# Mutating a minibinder against FlaF

The target is the flagellar biosynthesis regulatory protein FlaF.

Target sequence: MYQFSYAEIMEDGVADAKDRERQALTRSIELLTLARQEEGYTRQAIEALFYTRRVWIRLIEDLKQPENQLDAELRANLISIAIWILKECDRIRKRQSTNFQGIIDVTTIIRDGLK

Starting binder sequence: YRKLARLLYRQIKNPANRRPARLAIKVYLQMARAAGDRELIRVLKRIRRTLREYKAAAGEPIDDDDDDDQ

Computed backbone of the complex, before any changes:
Amino acid sequence: MYQFSYAEIMEDGVADAKDRERQALTRSIELLTLARQEEGYTRQAIEALFYTRRVWIRLIEDLKQPENQLDAELRANLISIAIWILKECDRIRKRQSTNFQGIIDVTTIIRDGLK
Amino acid sequence: YRKLARLLYRQIKNPANRRPARLAIKVYLQMARAAGDRELIRVLKRIRRTLREYKAAAGEPIDDDDDDDQ
Repeated sequence: MYQFSYAEIMEDGVADAKDRERQALTRSIELLTLARQEEGYTRQAIEALFYTRRVWIRLIEDLKQPENQLDAELRANLISIAIWILKECDRIRKRQSTNFQGIIDVTTIIRDGLK
Repeated sequence: YRKLARLLYRQIKNPANRRPARLAIKVYLQMARAAGDRELIRVLKRIRRTLREYKAAAGEPIDDDDDDDQ
């Protein structure tokens, strides 16, 4: 009897994908929050910036997938936000910014809108 | 909508964050219009107007994205 497993596998896969995306955004917020509380360039701050960069790059790739059902204008605006995030992470890494709170707030705003 | 508004108002007060704040308002307006959520649309337009006022007061240039409402 294989009917049972087809339905469960497909439903679990879709729920897992959305849950993984939201979890990645939440972890980015947690790491950046800890980095914000530290002064200077610690190992934790560097890792928080790299993790955040990876999360937003993956989001860009997902938004470009042909299977993505979001409207084209919505995808373009989200990609523009991701590009700003990547640039701000670079500015912090280069000591040209300390705007951890701005990245945290934007990530929170977008995470909450996705679900 | 109170959490969203609080976060956006905090973002627009910081000049460094006004660009991503404007983009986030555009994203939420698209989603609110698709869902037919008239109250959210009204809230977002109010925040967008406040952002334009902060940019004008700070002497910042107005982007082409600051055109009239749709």

Every structure and outcome here is computed rather than measured.

## P20->I, L23->I and I47->L

In binder helix 2, P20 rests against target W84 and V106, and L23 against target S80 and I81. I47, in helix 3, has no steady target contact. Is the mutant with I20, I23 and L47 a stronger or weaker binder than the start?

Result: Weaker, by prediction, so the start remains the working design. The mutant cannot be placed reliably on FlaF, leaving the cause open.

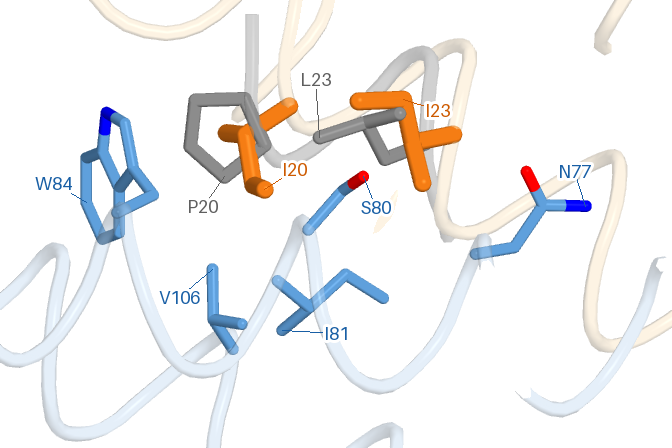
P20->I and L23->I near target S80, I81, W84 and V106, with old side chains gray, new ones orange and target residues blue. The close-ups each come from a single predicted structure, whose polar contacts are dashed; a bond that most other predictions lack is treated as absent in the text.

## L23->F, A24->L and Y28->P

Beside binder L23, A24 grazes target I81 and I109. Binder Y28 lies against target I109 and G113, hydrogen bonding to their backbones. Does introducing F23, L24 and P28 help or harm binding?

Result: It greatly harms predicted binding, and no dependable pose emerges. Proline cannot make tyrosine's hydrogen bonds and may distort helix 2, though its effect is not isolated.

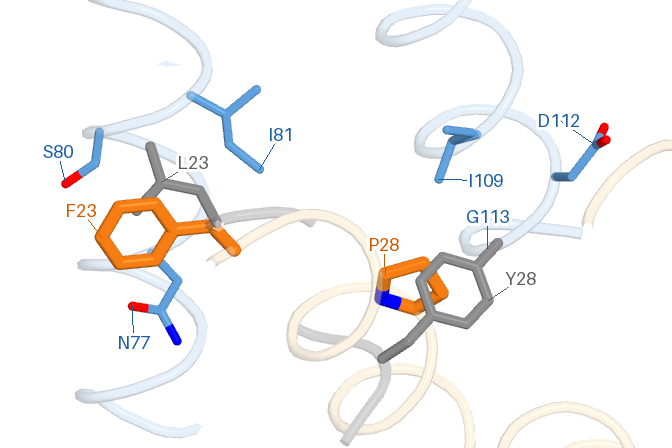
L23->F and Y28->P near target S80, I81, I109 and G113.

## Q11->L, R19->E and Q30->H

Q11, in binder helix 1, touches target D105 and hydrogen bonds to the G102 backbone. In helix 2, R19 brushes target W84, while Q30 meets target E73 and L74 and hydrogen bonds to N77. Is the mutant likely to gain or lose affinity?

Result: A large gain is predicted, and this becomes the working design. L11 nestles against target G102, D105 and V106, H30 meets target D71 and L74, and E19 has no lasting contact. Binder L7 also reaches target D105. Leucine may cover this patch better than polar glutamine, but the credit belongs to the set.

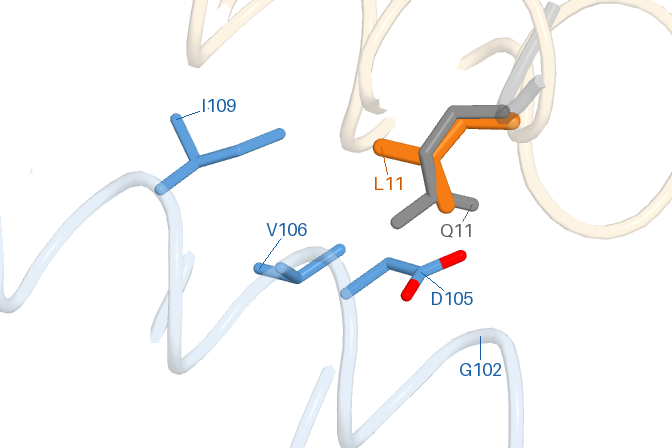
Q11->L near target G102, D105, V106 and I109.

## K3->R and P20->A

K3, in binder helix 1, forms a salt bridge with target D112, close to the like-charged R111. Binder P20 touches target W84 and V106. What is the net effect of R3 and A20?

Result: No net effect on predicted binding, so neither is kept. R3 reproduces lysine's charge interactions, while A20 keeps target W84 but loses V106.

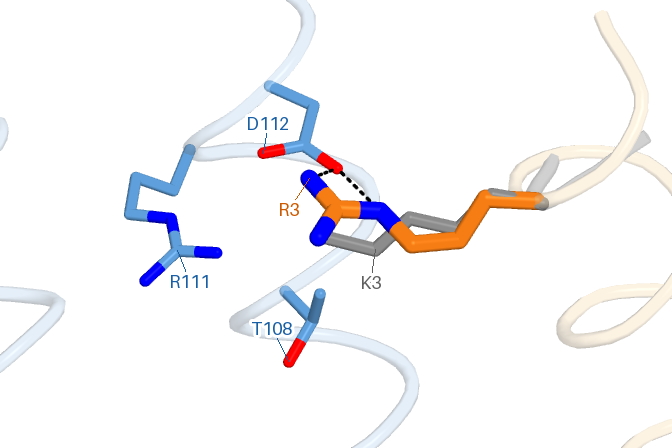
K3->R near target T108, R111 and D112.

## A5->V, A24->L and E53->A

Binder A5 (helix 1) and E53 (helix 3) lack steady target contacts, and A24 only just reaches target I81 and I109. If we make these mutations, do we lose affinity?

Result: No, predicted affinity holds, and the working design stays. L24 contacts target I81, V106, I109 and I110, while binder L7 loses target D105. Added contact need not bring a gain.

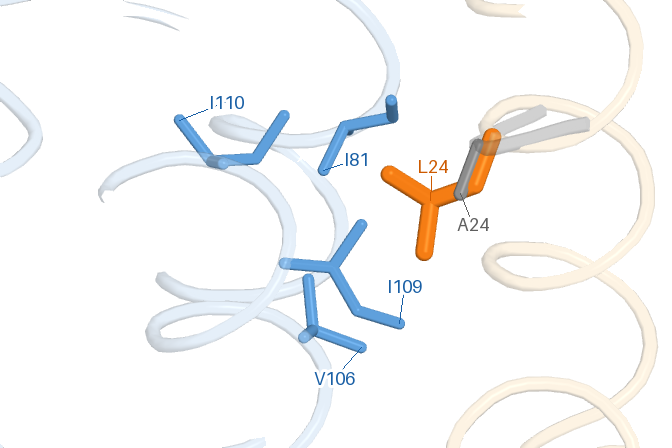
A24->L near target I81, V106, I109 and I110.

## L51->N and A58->G

Both residues sit in binder helix 3 without engaging FlaF. What is the likely effect of mutating them?

Result: A predicted loss in binding. Neither replacement engages FlaF either. Losing a hydrophobic leucine and adding a flexible glycine might destabilize the binder's fold.

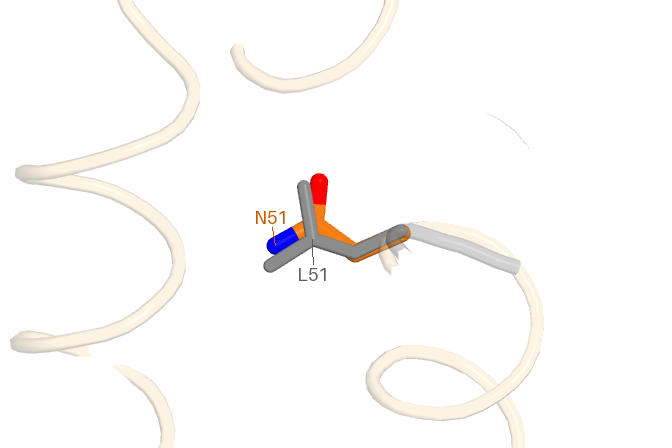
L51->N, with no target residue close enough to draw.

## K3->R and A5->V

Binder K3 pairs with target D112, while A5 has no regular partner on FlaF. Is the mutant combining R3 and V5 stronger or weaker than the working design?

Result: Stronger in the prediction, and both mutations are carried forward. R3 keeps the salt bridge, V5 stays out of contact, and binder M31 loses a contact with target L74. This does not explain the gain, and neither mutation brought one in its earlier combination.

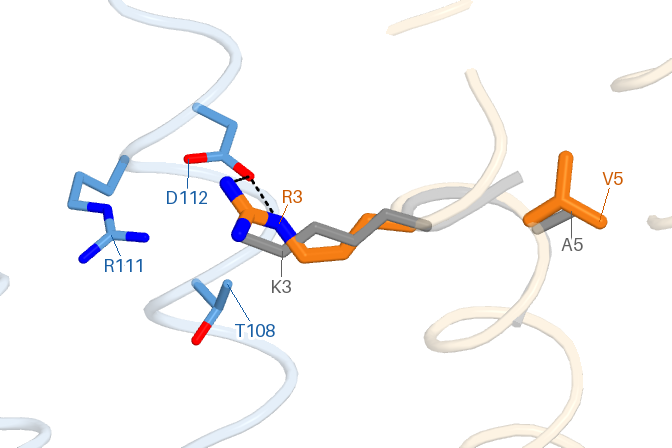
K3->R and A5->V, with target T108, R111 and D112.

## P20->A, I47->T and A56->E

Binder P20 leans on target W84 and V106, while I47 and A56 lie off the interface in helix 3. Do these mutations help or harm binding?

Result: They harm predicted binding. A20 again loses target V106, although binder E19, V27 and H30 gain target W84, I81 and E73, respectively. Since A20 is tolerated in the earlier mutant, the helix 3 changes may contribute.

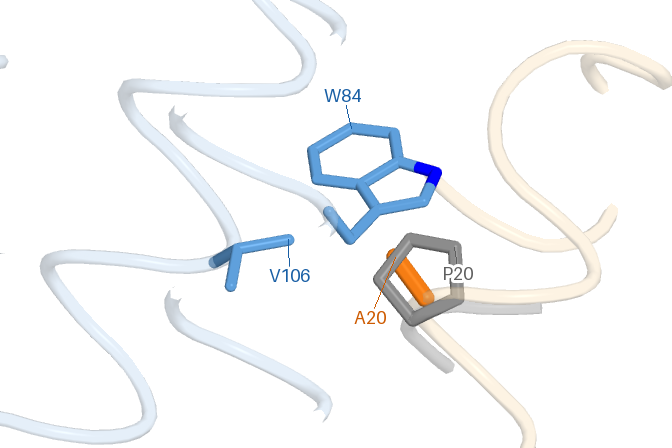
P20->A near target W84 and V106.

## L7->M, L23->A and Y28->H

Binder L7 covers target D105, T108 and I109, and binder L23 covers target S80 and I81. Binder Y28 hydrogen bonds to the target backbone at I109 and G113. Should we expect this mutant to gain or lose affinity?

Result: It is expected to lose affinity. M7 keeps leucine's partners, but A23 gives up target S80 and H28 bonds only to target I109. Binder R3 loses its salt bridge, and L11 loses target G102 and D105. The shorter side chains in helix 2 may unsettle the wider fit.

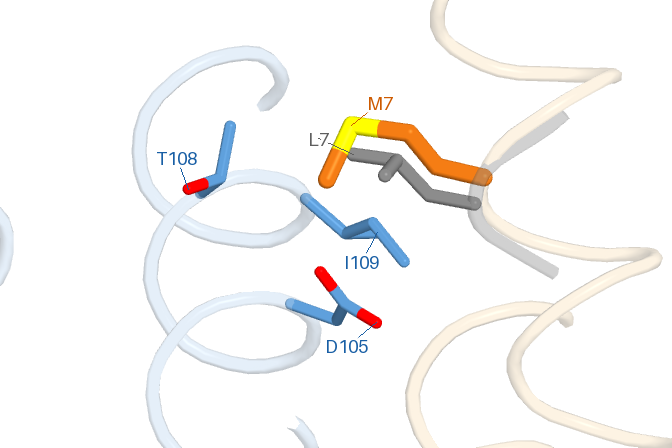
L7->M near target D105, T108 and I109.

## P20->I and A24->L

Binder P20 meets target W84 and V106, and A24 skims target I81 and I109. What is the net effect of enlarging both?

Result: A net loss in computed binding, even though I20 adds target I81 and L24 reaches target I81, V106, I109 and I110. L24 is tolerated earlier and both I20 mutants fare worse, so isoleucine or the combined bulk may be responsible.

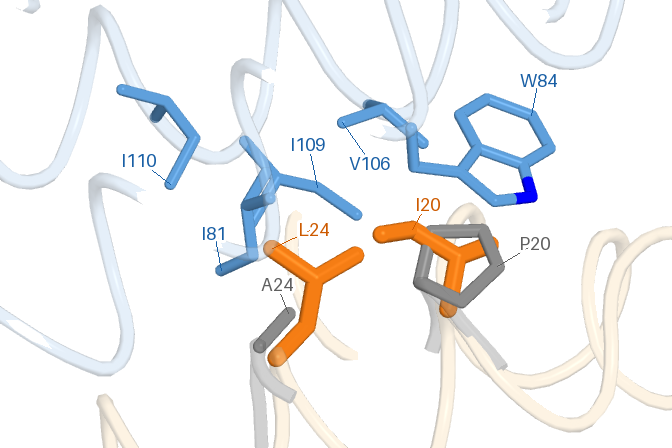
P20->I and A24->L near target I81, W84, V106, I109 and I110.

## E53->K

E53, in binder helix 3, has no stable contact with FlaF. If we reverse its charge, do we lose affinity?

Result: No, predicted affinity is kept, probably because K53 is also off the interface. The mutation is not adopted.

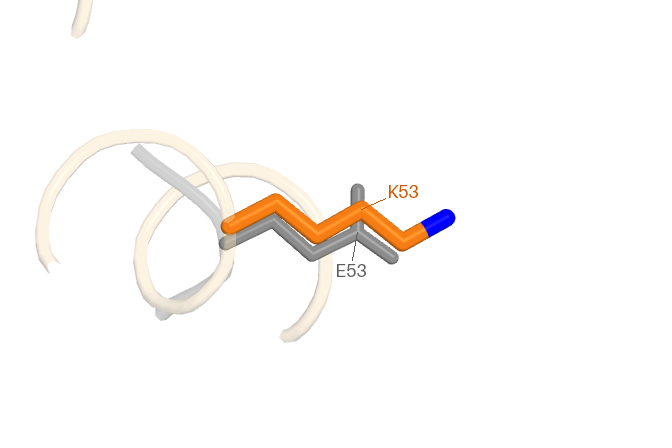
E53->K, with no target residue in drawing range.

## D63->E

D63 lies in a binder loop with no consistent target partner. What is the likely effect of lengthening it to glutamate?

Result: No real change is predicted, and D63 stays. E63 keeps the charge and finds no partner either.

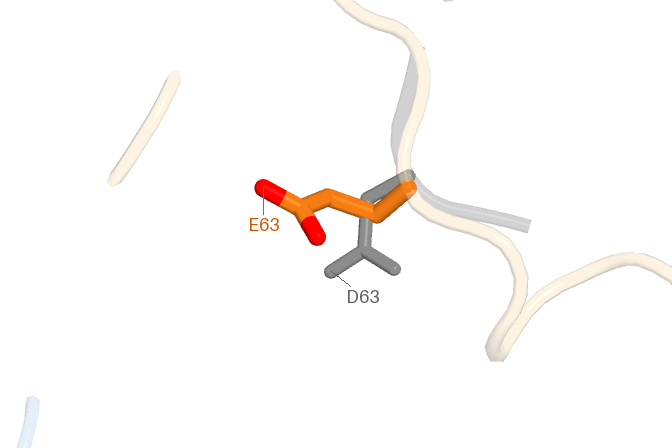
D63->E, with no target residue near enough to show.

## A24->Y

Binder A24 lightly touches target I81 and I109. Does tyrosine here make a stronger or weaker binder?

Result: Weaker, as modelled. Y24 contacts target I81, V106, I109 and I110, hydrogen bonding to the V106 and I110 backbones. However, binder L11 loses target G102, K26 loses target N77, and Y28 loses its bond to target G113. The large ring seems to make room at the expense of other contacts.

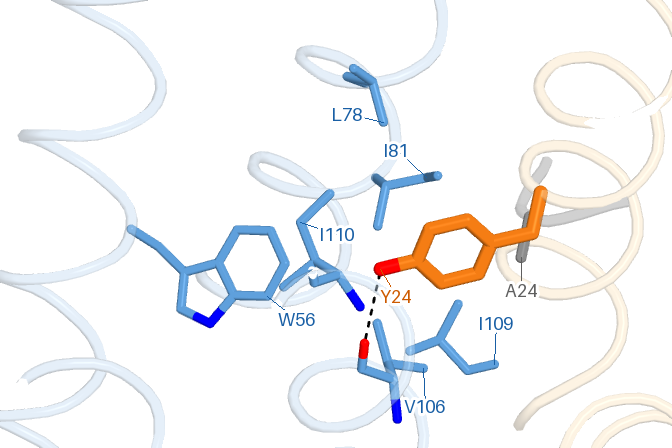
A24->Y near target I81, V106, I109 and I110.

## Y1->N

Y1, in the binder's N-terminal loop, makes no sustained target contact. Does asparagine help or harm binding?

Result: It helps predicted binding and joins the working design. N1 has no sustained contact either, so the interface offers no explanation.

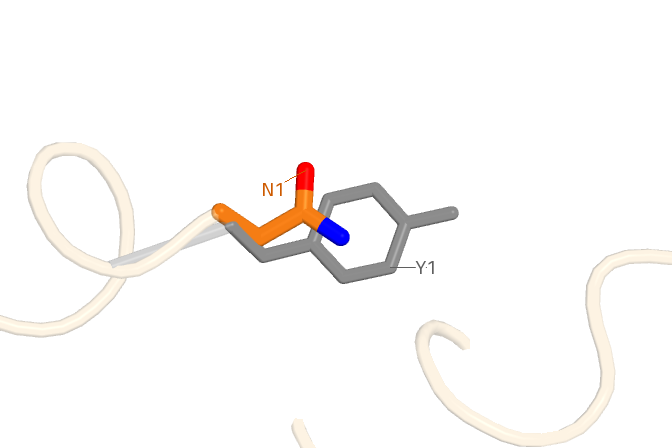
Y1->N, with no target residue close enough to draw.

## A16->R and L23->I

In binder helix 2, A16 brushes target W84 and N99, and L23 sits against target S80 and I81. Is this mutant likely to gain or lose affinity?

Result: Likely neither; predicted affinity holds, and the working design stays. R16 makes a backbone hydrogen bond with target W84 and a salt bridge with E88, perhaps offset by the nearby positive charge of target R91. I23 trades target S80 for N77, which binder K26 loses.

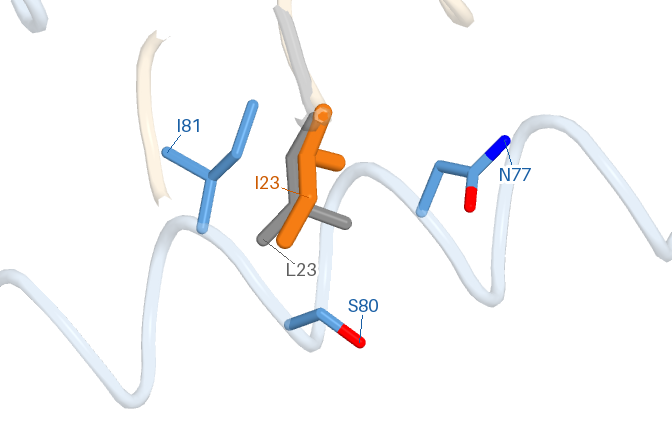
L23->I near target N77, S80 and I81.

## L23->R and M31->E

Binder L23 contacts target S80 and I81, while M31, further along helix 2, grazes target G113. What is the net effect of making both charged?

Result: No net effect is predicted, and neither is kept. R23 retains leucine's partners and hydrogen bonds to target N77, while E31 has no steady contact. Arginine's long hydrocarbon stem plausibly stands in for leucine.

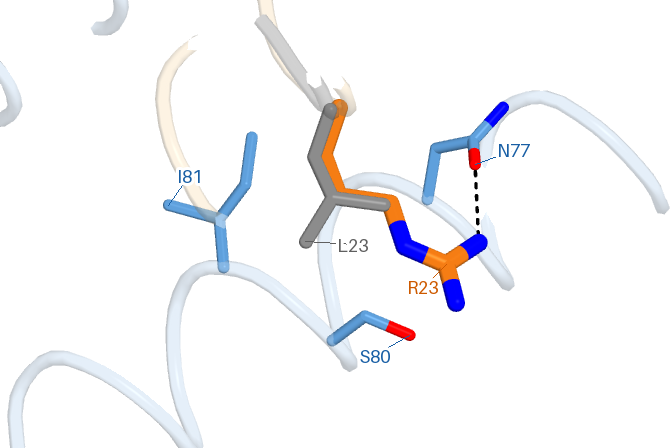
L23->R near target N77, S80 and I81.

## R10->F and L11->H

In binder helix 1, R10 forms a salt bridge with target D105, and L11 covers target G102, D105 and V106. If we introduce F10 and H11, do we lose affinity?

Result: Yes, predicted affinity falls sharply. F10 hardly reaches target D105, and H11 hydrogen bonds to it but loses target G102 and V106. Binder L7 and L8 lose target T108 and I109, respectively. Removing the salt bridge and the leucine together probably loosens helix 1.

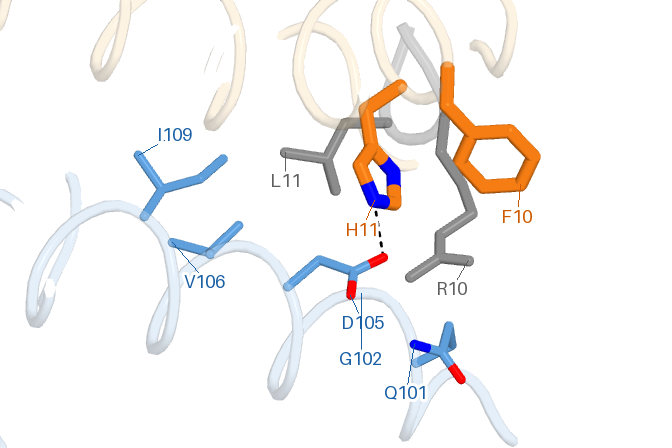
R10->F and L11->H near target G102, D105 and V106.

## What the predictions favor for FlaF

The best design carries Y1->N, K3->R, A5->V, Q11->L, R19->E and Q30->H. It is predicted to bind far better than the start, with a confidently modelled interface.

Final binder sequence: NRRLVRLLYRLIKNPANREPARLAIKVYLHMARAAGDRELIRVLKRIRRTLREYKAAAGEPIDDDDDDDQ

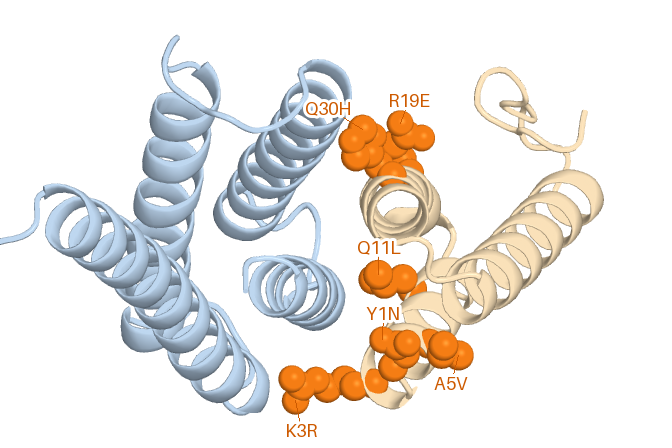
The final complex, with target pale blue, binder pale orange and mutated side chains as orange spheres.

On binder helix 1, the predictions favor leucines at 4, 7, 8 and 11, covering the target helix from G102 to I109. Positive side chains at binder positions 3 and 10 flank them, pairing with target D112 and D105.

On binder helix 2, they favor P20 against target W84 and V106, and Y28 bonding to the target backbone at I109 and G113. Binder V27 and H30 cover target L74, while binder N17 and K26, both unmutated throughout, meet target N99 and N77. Position 23 accepts leucine, isoleucine or arginine against target I81, at least in some combinations, and alanine suffices at 24.

The predictions disfavor tyrosine at binder position 24, enlarging 20 and 24 together, and swapping R10 and L11 for phenylalanine and histidine. Combinations that replace Y28 or put polar residues at 47 or 51 also fare worse. Extra contacts are a poor guide here unless the rest of the interface is checked too.